The site on this bacterial DUF1579 domain-containing protein poses a problem of mixed chemistry. Its strands carry aromatic and aliphatic side chains alongside glutamates and glutamines, so a binder has to cover greasy surface while accommodating polar groups that are costly to strip of water. The binder here is a 115-residue nanobody. All structures and binding outcomes are computed, with a model's rating of the interface standing in for measurement.

Target sequence: MTTIRDLDRLTGTWTVTGGATGTVTYTWLDGGHFLVQHIDLHQNGQHVTGIEIIGHHRPFGAEQADPDVTSRFYGRDGETLDYVYDIDGDTLTIWGGHRGSPARYRADFDAEGTTLSGEWVWPGGSYRATQTRVR

Starting nanobody: EVQLVESGGGLVQAGESLRLSCAASGSLDLFMDVGWYRQPPGKQREGVAAIIIDDELEYAESVKGRFAISKANAKNTVYLQMNSLRPEDTAVYYCKVRQVRVSYWGQGTQVTVSS

In silico complex, binder last:
């Protein structure tokens, strides 16, 4: 089962190429419960910026956090989008909305953990997006 | 680049129907979600109806049972059938499509429902 600690391999700054271009940066929120992704991408002529907060969510009053690693993206245009993250070996999967969604990103880490080669797919479309570590 | 053009708005009396169309300049298959939003006078834009992931339909509670969203992929067009219109449905109606974190909006079409 994937935990937020398994996503530590994402920390740092990555250059994105392919169907989207630009930079994403993952940093730990103080306390170690959440990873924050800062997004600065260009795609289809649009500048996409925002943050995404990733972790095991625990609503007020819940005794335990959600076992899934989930996230919410907060974009410059006020839109929020939810995702689910999973790592299995060297494969990262990000489902749009819910686990098992037909809309998802799937990518493989290379042996050095410096390149994440993958693709967003959904019914009727896809684009490749490769992430290369800067630092 | 995708352009969206809404049409079919106008002035109607309460209880009448209108059908809105949204013509996309590219294939609707390129998008994860398609939907309709509206902005009533002096208010924030609000969701009306959407076809989301897995072709599931979502409707605002206020329009459920009266409005129906559909699409014709062969025509790259999204429709909103609006029945039993009320003065509260008066708004600029916008078509929207989404691809991951990128959204495209139309310019809007005015719907005015008089009592």

Numbering runs sequentially along each chain and follows no antibody scheme. Every substitution is in the binder, and each round is built on and compared with the best design so far.

## Round 1: position 101

The substitution is R to T at position 101 in CDR3, where arginine forms a salt bridge with target E52 and lies against I39, V48, F73 and L81. The modelled interface holds level, and the starting design stays. Threonine only grazes target Q43, V48, L81 and Y83. The contacts do not explain why losing so much costs so little.

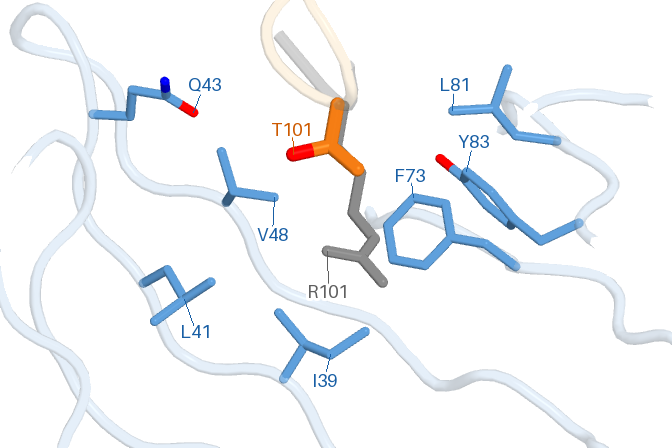
R to T at position 101, with the old side chain in gray, the new one in orange, and target residues including I39, V48, F73 and L81 in blue. Only one of the repeated predictions is pictured each time, with dashes for its possible hydrogen bonds; the text follows the consensus of the predictions, so the two can differ.

## Round 2: position 102

V to A at position 102 trims a CDR3 side chain that rests on target Q43 and Q46. The result is a predicted gain, and alanine is carried forward. It still meets target Q43, while binder Q99 and Y104 gain hydrogen bonds to that residue and Q99 reaches target Y127. The smaller side chain probably lets the loop settle closer.

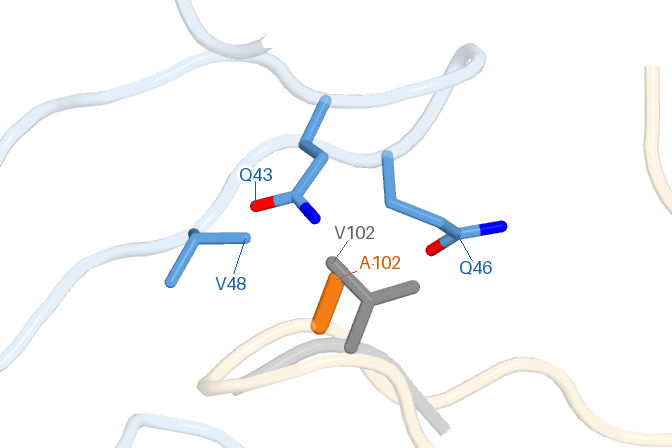
V to A at position 102, beside target Q43, Q46 and V48.

## Round 3: position 29

D to R at position 29 reverses the charge of a CDR1 residue whose backbone hydrogen-bonds to target W122. Predicted binding is about the same, so aspartate stays. Arginine makes the same bond, which plausibly depends little on side-chain charge.

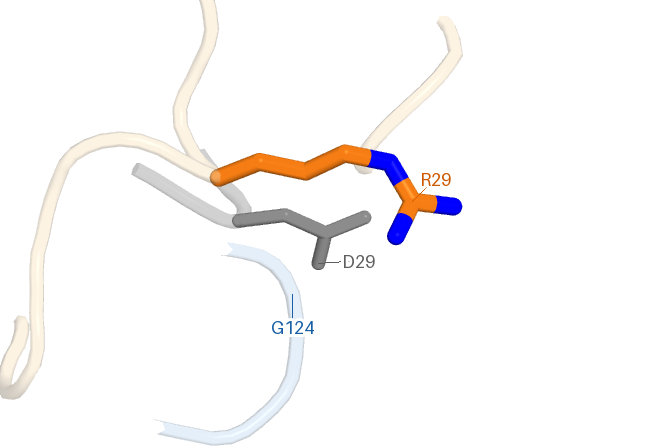
D to R at position 29, near target G124.

## Round 4: position 32

M to V at position 32 shortens a CDR1 side chain spanning target A103, W120 and W122. This is predicted to destabilize the complex and is dropped. Valine reaches only W122, and binder Q99 loses its backbone hydrogen bond to target Q43. Methionine's length and flexibility seem to suit this broad nonpolar patch better than a short, branched group.

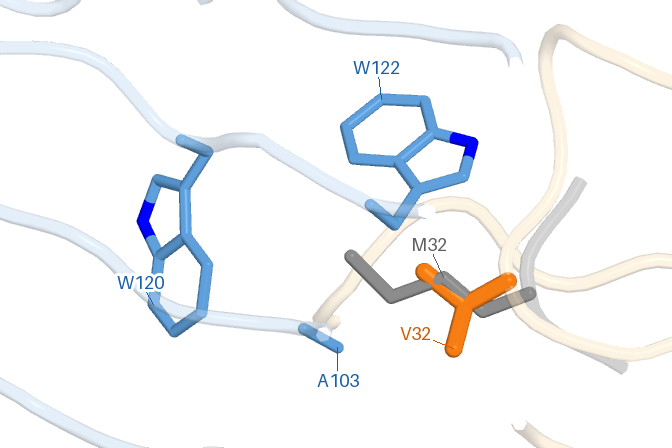
M to V at position 32, with target A103, W120 and W122.

## Round 5: positions 29 and 104

D to K at position 29 comes with Y to F at position 104 in CDR3. The aspartate bonds through its backbone to target W122, while the tyrosine hydrogen-bonds to the backbone of target Q43 and leans on N44 and Q46. The pair is level by the score and is not kept. Lysine preserves the backbone bond, and phenylalanine keeps the packing without the bond to Q43, suggesting that the hydroxyl adds little.

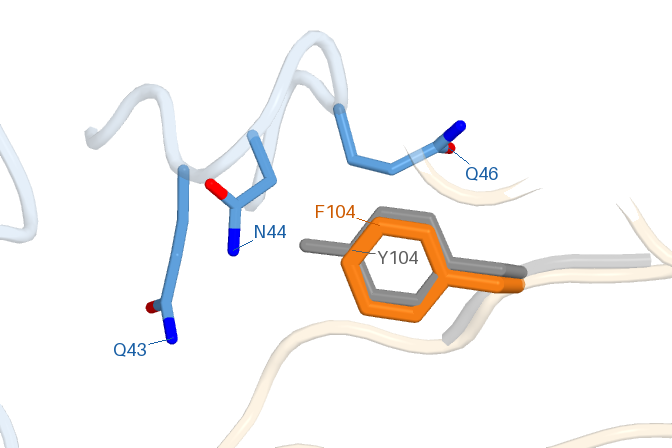
Y to F at position 104, beside target Q43, N44 and Q46.

## Round 6: position 54

D to N at position 54 neutralizes a CDR2 residue that just brushes target P102. Neither a gain nor a loss is predicted, and aspartate remains. Asparagine makes the same glancing contact, so the charge appears unimportant in this arrangement.

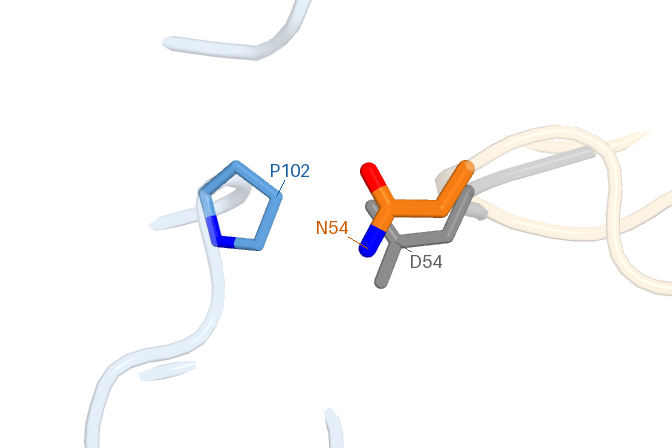
D to N at position 54, near target P102.

## Round 7: positions 53 and 104

This round combines I to L at position 53 in CDR2 with Y to R at position 104. Isoleucine sits on target P102 and A103, and tyrosine engages target Q43, N44 and Q46. The modelled interface rates about the same, and neither substitution is adopted. Leucine covers the same pair, as expected of a similar hydrocarbon. Arginine only skims Q46, and binder Q99 loses its backbone bond to Q43, losses that leave the even outcome unexplained.

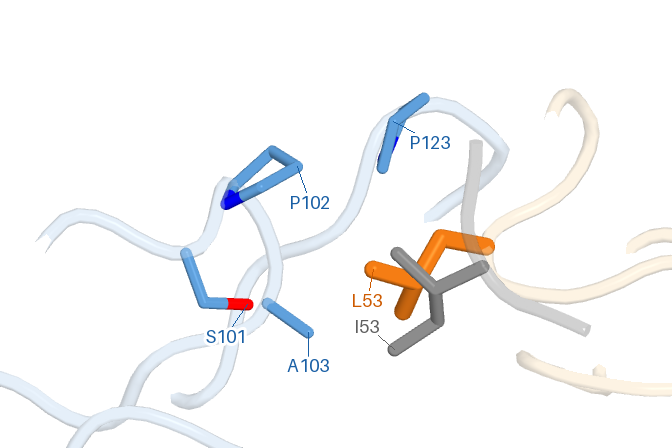
I to L at position 53, with target S101, P102, A103 and P123.

## Round 8: position 30

L to R at position 30 replaces a CDR1 leucine in marginal contact with target W122. The variant is superior by the score and becomes the best design so far. Arginine's contact with W122 is just as faint, so the contacts offer no explanation. A charged side chain may simply suit a position at the rim better than a greasy one.

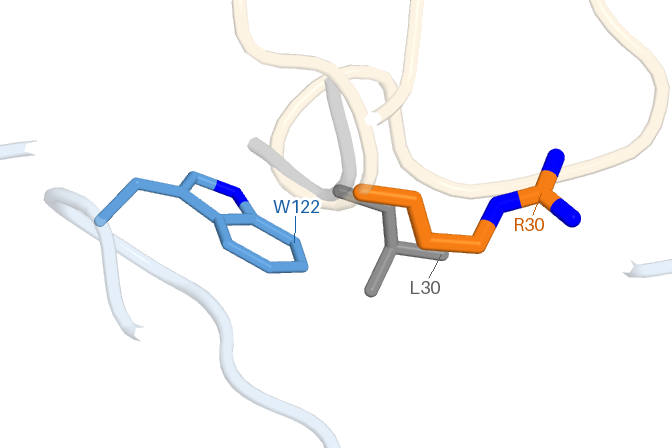
L to R at position 30, near target W122.

## Round 9: positions 99 and 101

CDR3 receives Q to N at position 99 and R to W at position 101. Glutamine hydrogen-bonds to target Q43 and N44 and lies against W122 and Y127, while arginine pairs with target E52 and contacts I39 and F73. A large predicted loss follows, and both are discarded. The model cannot place the binder with confidence, so no new contacts can be read. A shorter amide or a bulky indole could each upset the loop.

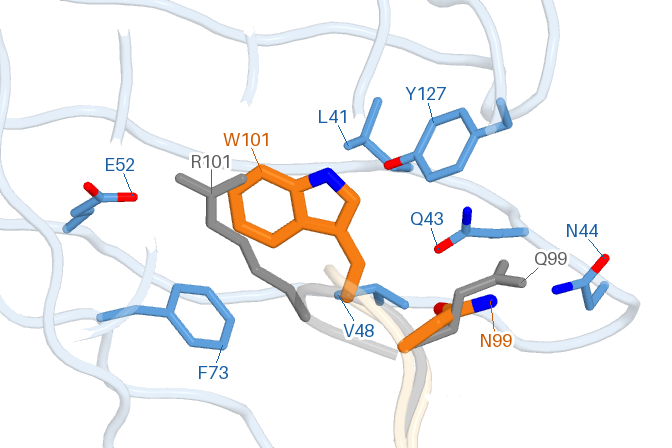
Q to N at position 99 and R to W at position 101, with target residues including Q43, N44, E52 and F73.

## Round 10: position 99

Q to D at position 99 puts an acid where glutamine links target Q43 and N44 with W122 and Y127. The modelled interface deteriorates sharply, and glutamine stays. Aspartate retains a hydrogen bond to Q43 and contact with W122, but loses N44, Y127 and the backbone bond to Q43. Binder D29, S103 and Y104 also lose hydrogen bonds. A short carboxylate is probably poorly solvated beside the aromatic rings, with effects that spread to its neighbors.

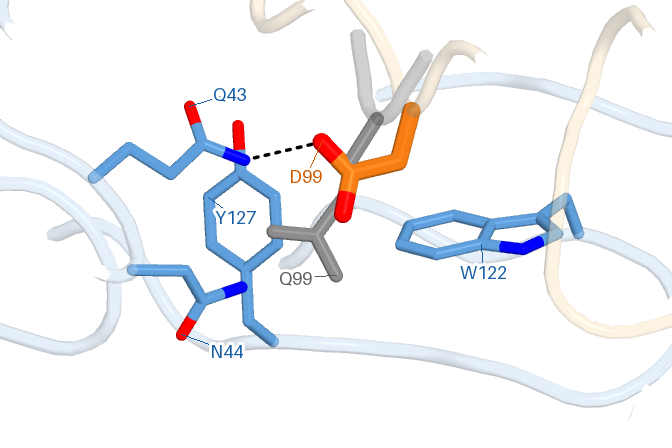
Q to D at position 99, among target Q43, N44, W122 and Y127.

## Round 11: positions 98 and 104

R to G at position 98 accompanies Y to I at position 104, both in CDR3. Arginine has a salt bridge to target E79 and rests on L81, and tyrosine engages target Q43, N44 and Q46. The pair is inferior by the score and is set aside. Glycine makes no lasting contact, and isoleucine meets only Q46. Binder S103 loses its backbone bond to target Q46, although binder R30 gains a hydrogen bond to target N44. Either substitution could be responsible.

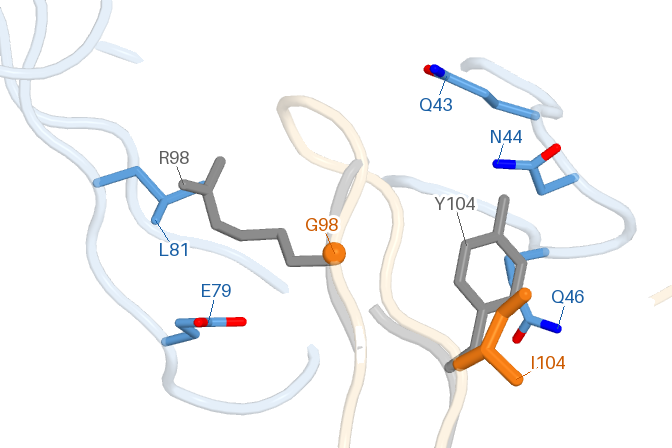
R to G at position 98 and Y to I at position 104, with target Q43, N44, Q46, E79 and L81.

## Round 12: position 99

Q to V at position 99 removes the amide that bonds to target Q43 and N44, next to W122 and Y127. Predicted stability is essentially unchanged, and glutamine is retained. Valine keeps the backbone bond to Q43 and the contact with both rings, while binder A102 picks up target Q46. Set beside the aspartate result, this suggests that uncharged packing and backbone placement matter more than the amide's bonds.

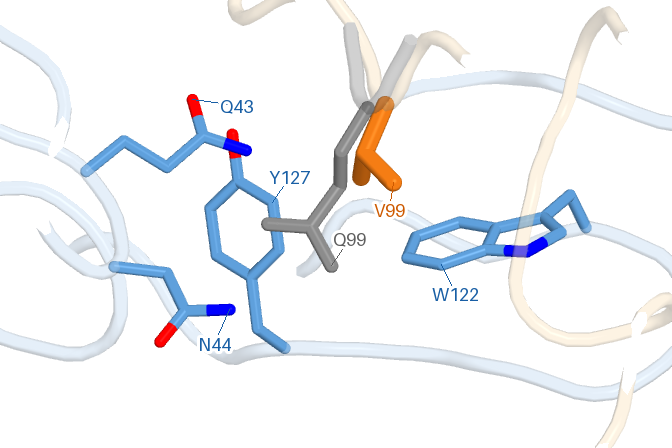
Q to V at position 99, among target Q43, N44, W122 and Y127.

## Round 13: position 101

R to Y at position 101 puts a ring in place of the arginine that pairs with target E52 and touches I39 and F73. The outcome is a predicted loss, so arginine stays. Tyrosine hydrogen-bonds to E52 and contacts target I39, L41, V48, F73 and Y83, yet binder Q99 loses its hydrogen bonds to target Q43. Since threonine is tolerated without the salt bridge, the likelier cause is a rigid ring shifting the loop.

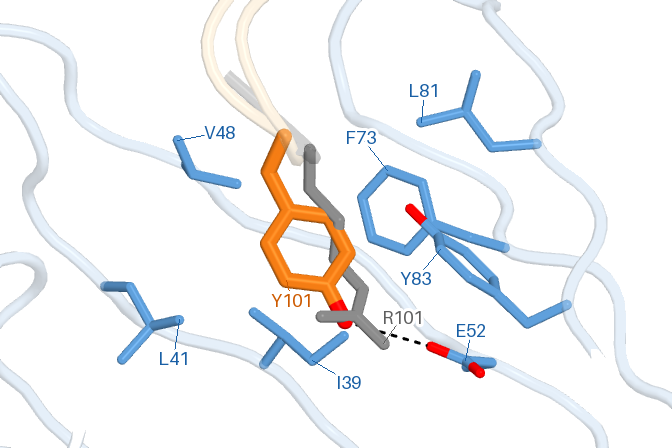
R to Y at position 101, with target residues including I39, L41, E52, F73 and Y83.

## Round 14: positions 98 and 101

R to Q at position 98 joins R to Y at position 101, replacing the arginines paired with target E79 and E52, respectively. Together they are predicted to destabilize the complex greatly, and neither is kept. No reliable binding arrangement emerges. The loss is larger than with tyrosine alone, which suggests that the change at position 98 adds a cost.

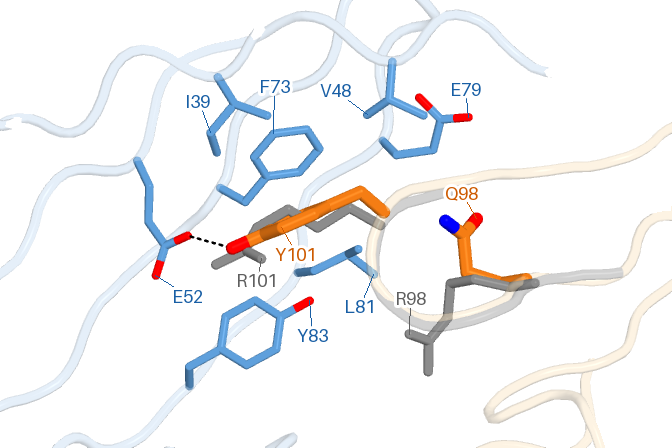
R to Q at position 98 and R to Y at position 101, with target residues including E52, F73, E79 and L81.

## Round 15: position 98

R to N at position 98 alters just the arginine that reaches target E79 and L81. The modelled interface deteriorates, and the substitution is dropped. Asparagine has no salt bridge and scarcely reaches L81, while binder M32 slips off target W120. Both length and positive charge probably help here, though this round cannot separate them.

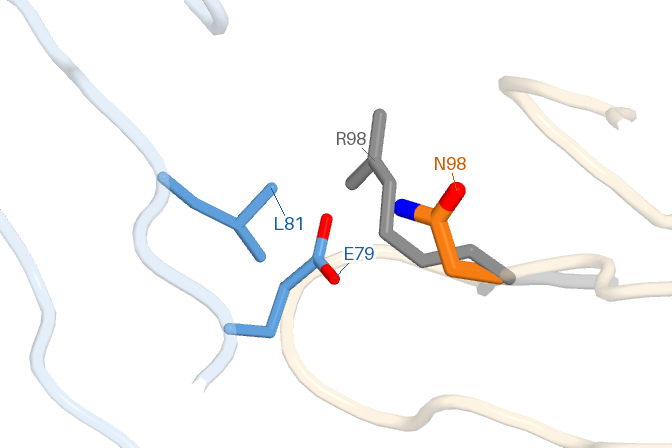
R to N at position 98, beside target E79 and L81.

## Round 16: positions 29 and 52

D to S at position 29 is paired with I to N at position 52 in CDR2. Aspartate has its backbone bond to target W122 and rests on G124, whereas isoleucine has no persistent target contact. The predicted gain is large, and both substitutions enter the best design so far.

Serine keeps those contacts and adds a hydrogen bond to the backbone of target G124, a plausible fit for a small hydroxyl beside a glycine. Asparagine makes no stable contact itself. Elsewhere, binder Y37 bonds to target E79 and binder D54 to target H98, while binder I53 leaves target P102. CDR2 may have shifted, and neither substitution can be credited alone.

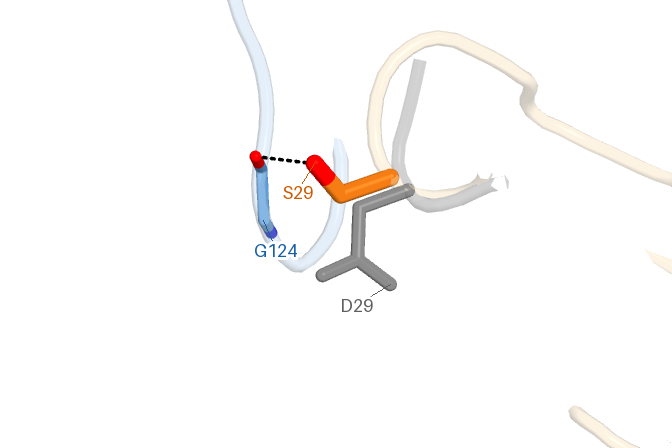
D to S at position 29, beside target G124.

## Round 17: position 31

F to L at position 31 replaces a CDR1 ring that only brushes target W122. The variant is far inferior by the score and is rejected. Leucine holds no contact with the target. Binder S29 loses its backbone bond to target W122 and its packing against G124, and binder M32 leaves target A103. Meanwhile binder V2 and S27 meet target N44, and binder R30 meets target G124. This rearrangement suggests that phenylalanine supports the shape of CDR1 from within.

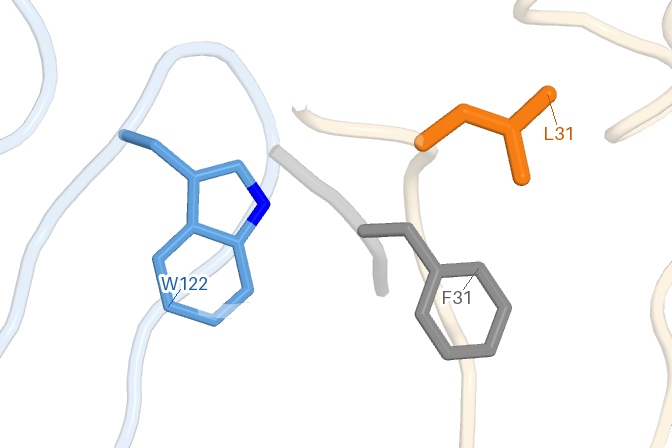
F to L at position 31, near target W122.

## Round 18: positions 30 and 101

R to Y at position 30 comes with R to E at position 101. The former arginine grazes target W122, and the latter pairs with target E52, hydrogen-bonds to Y85 and lies against I39, F73 and Y83. The modelled interface deteriorates severely, and both arginines stay.

Tyrosine makes a backbone bond to W122, but binder S29 loses target G124 and binder Q99 loses target Y127. Glutamate lies against target F73, L81 and Y83 with its charge close to E52. Repulsion is a likely cause, although the tyrosine may contribute.

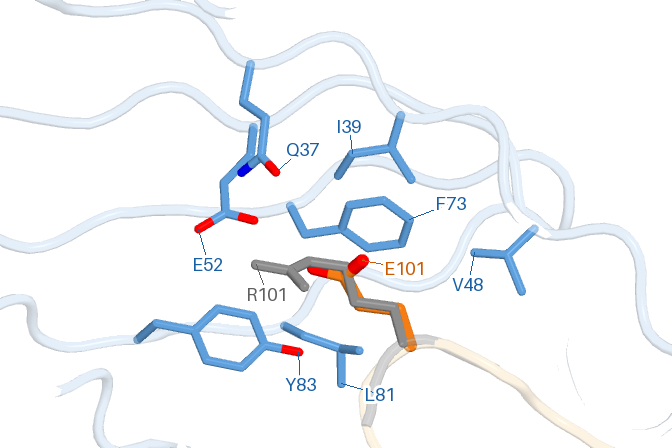
R to E at position 101, with target residues including E52, F73, L81 and Y83.

## What the predictions favor

The best design overall comes from round 16. It carries D to S at position 29, L to R at position 30, I to N at position 52 and V to A at position 102. Its interface is modelled with confidence and represents a large predicted gain over the start.

Final nanobody: EVQLVESGGGLVQAGESLRLSCAASGSLSRFMDVGWYRQPPGKQREGVAAINIDDELEYAESVKGRFAISKANAKNTVYLQMNSLRPEDTAVYYCKVRQVRASYWGQGTQVTVSS

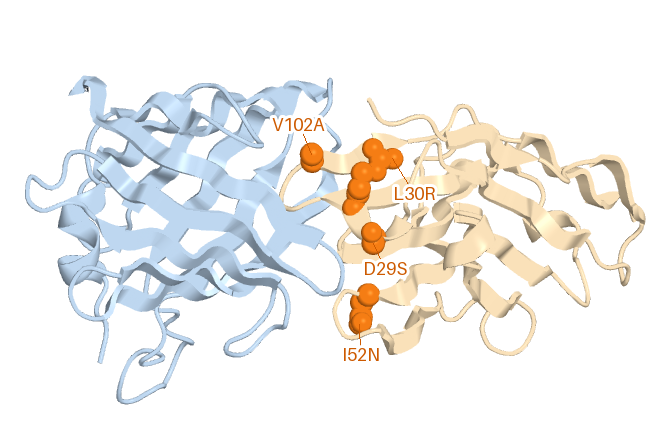
The final complex, with the target in pale blue, the binder in pale orange and the side chains that differ from the start as orange spheres.

CDR3 carries most of the modelled interface. The predictions favor a long, positive side chain at binder position 98, near target E79 and L81, and an uncharged one at 99 that covers target W122 and Y127. Binder V100, never varied, lies on target W120 and Y127. Arginine at 101 complements target E52, though threonine is tolerated, and small alanine is preferred to valine at 102. Binder position 104 appears more permissive.

In CDR1, the predictions favor a long, flexible hydrophobe at 32 against the target's tryptophans, phenylalanine at 31, and arginine over leucine at 30. Serine at 29 and CDR2's asparagine at 52 are supported only as a pair. Binder Y37, K96 and W105 gather around target E79, but their contributions are untested.

The predictions argue against an acid at binder position 99 and probably at 101, a bulky ring at 101, and shorter side chains at 31, 32 or 98. Added contacts at one position are no assurance of a predicted gain when neighboring residues lose their hold on the target.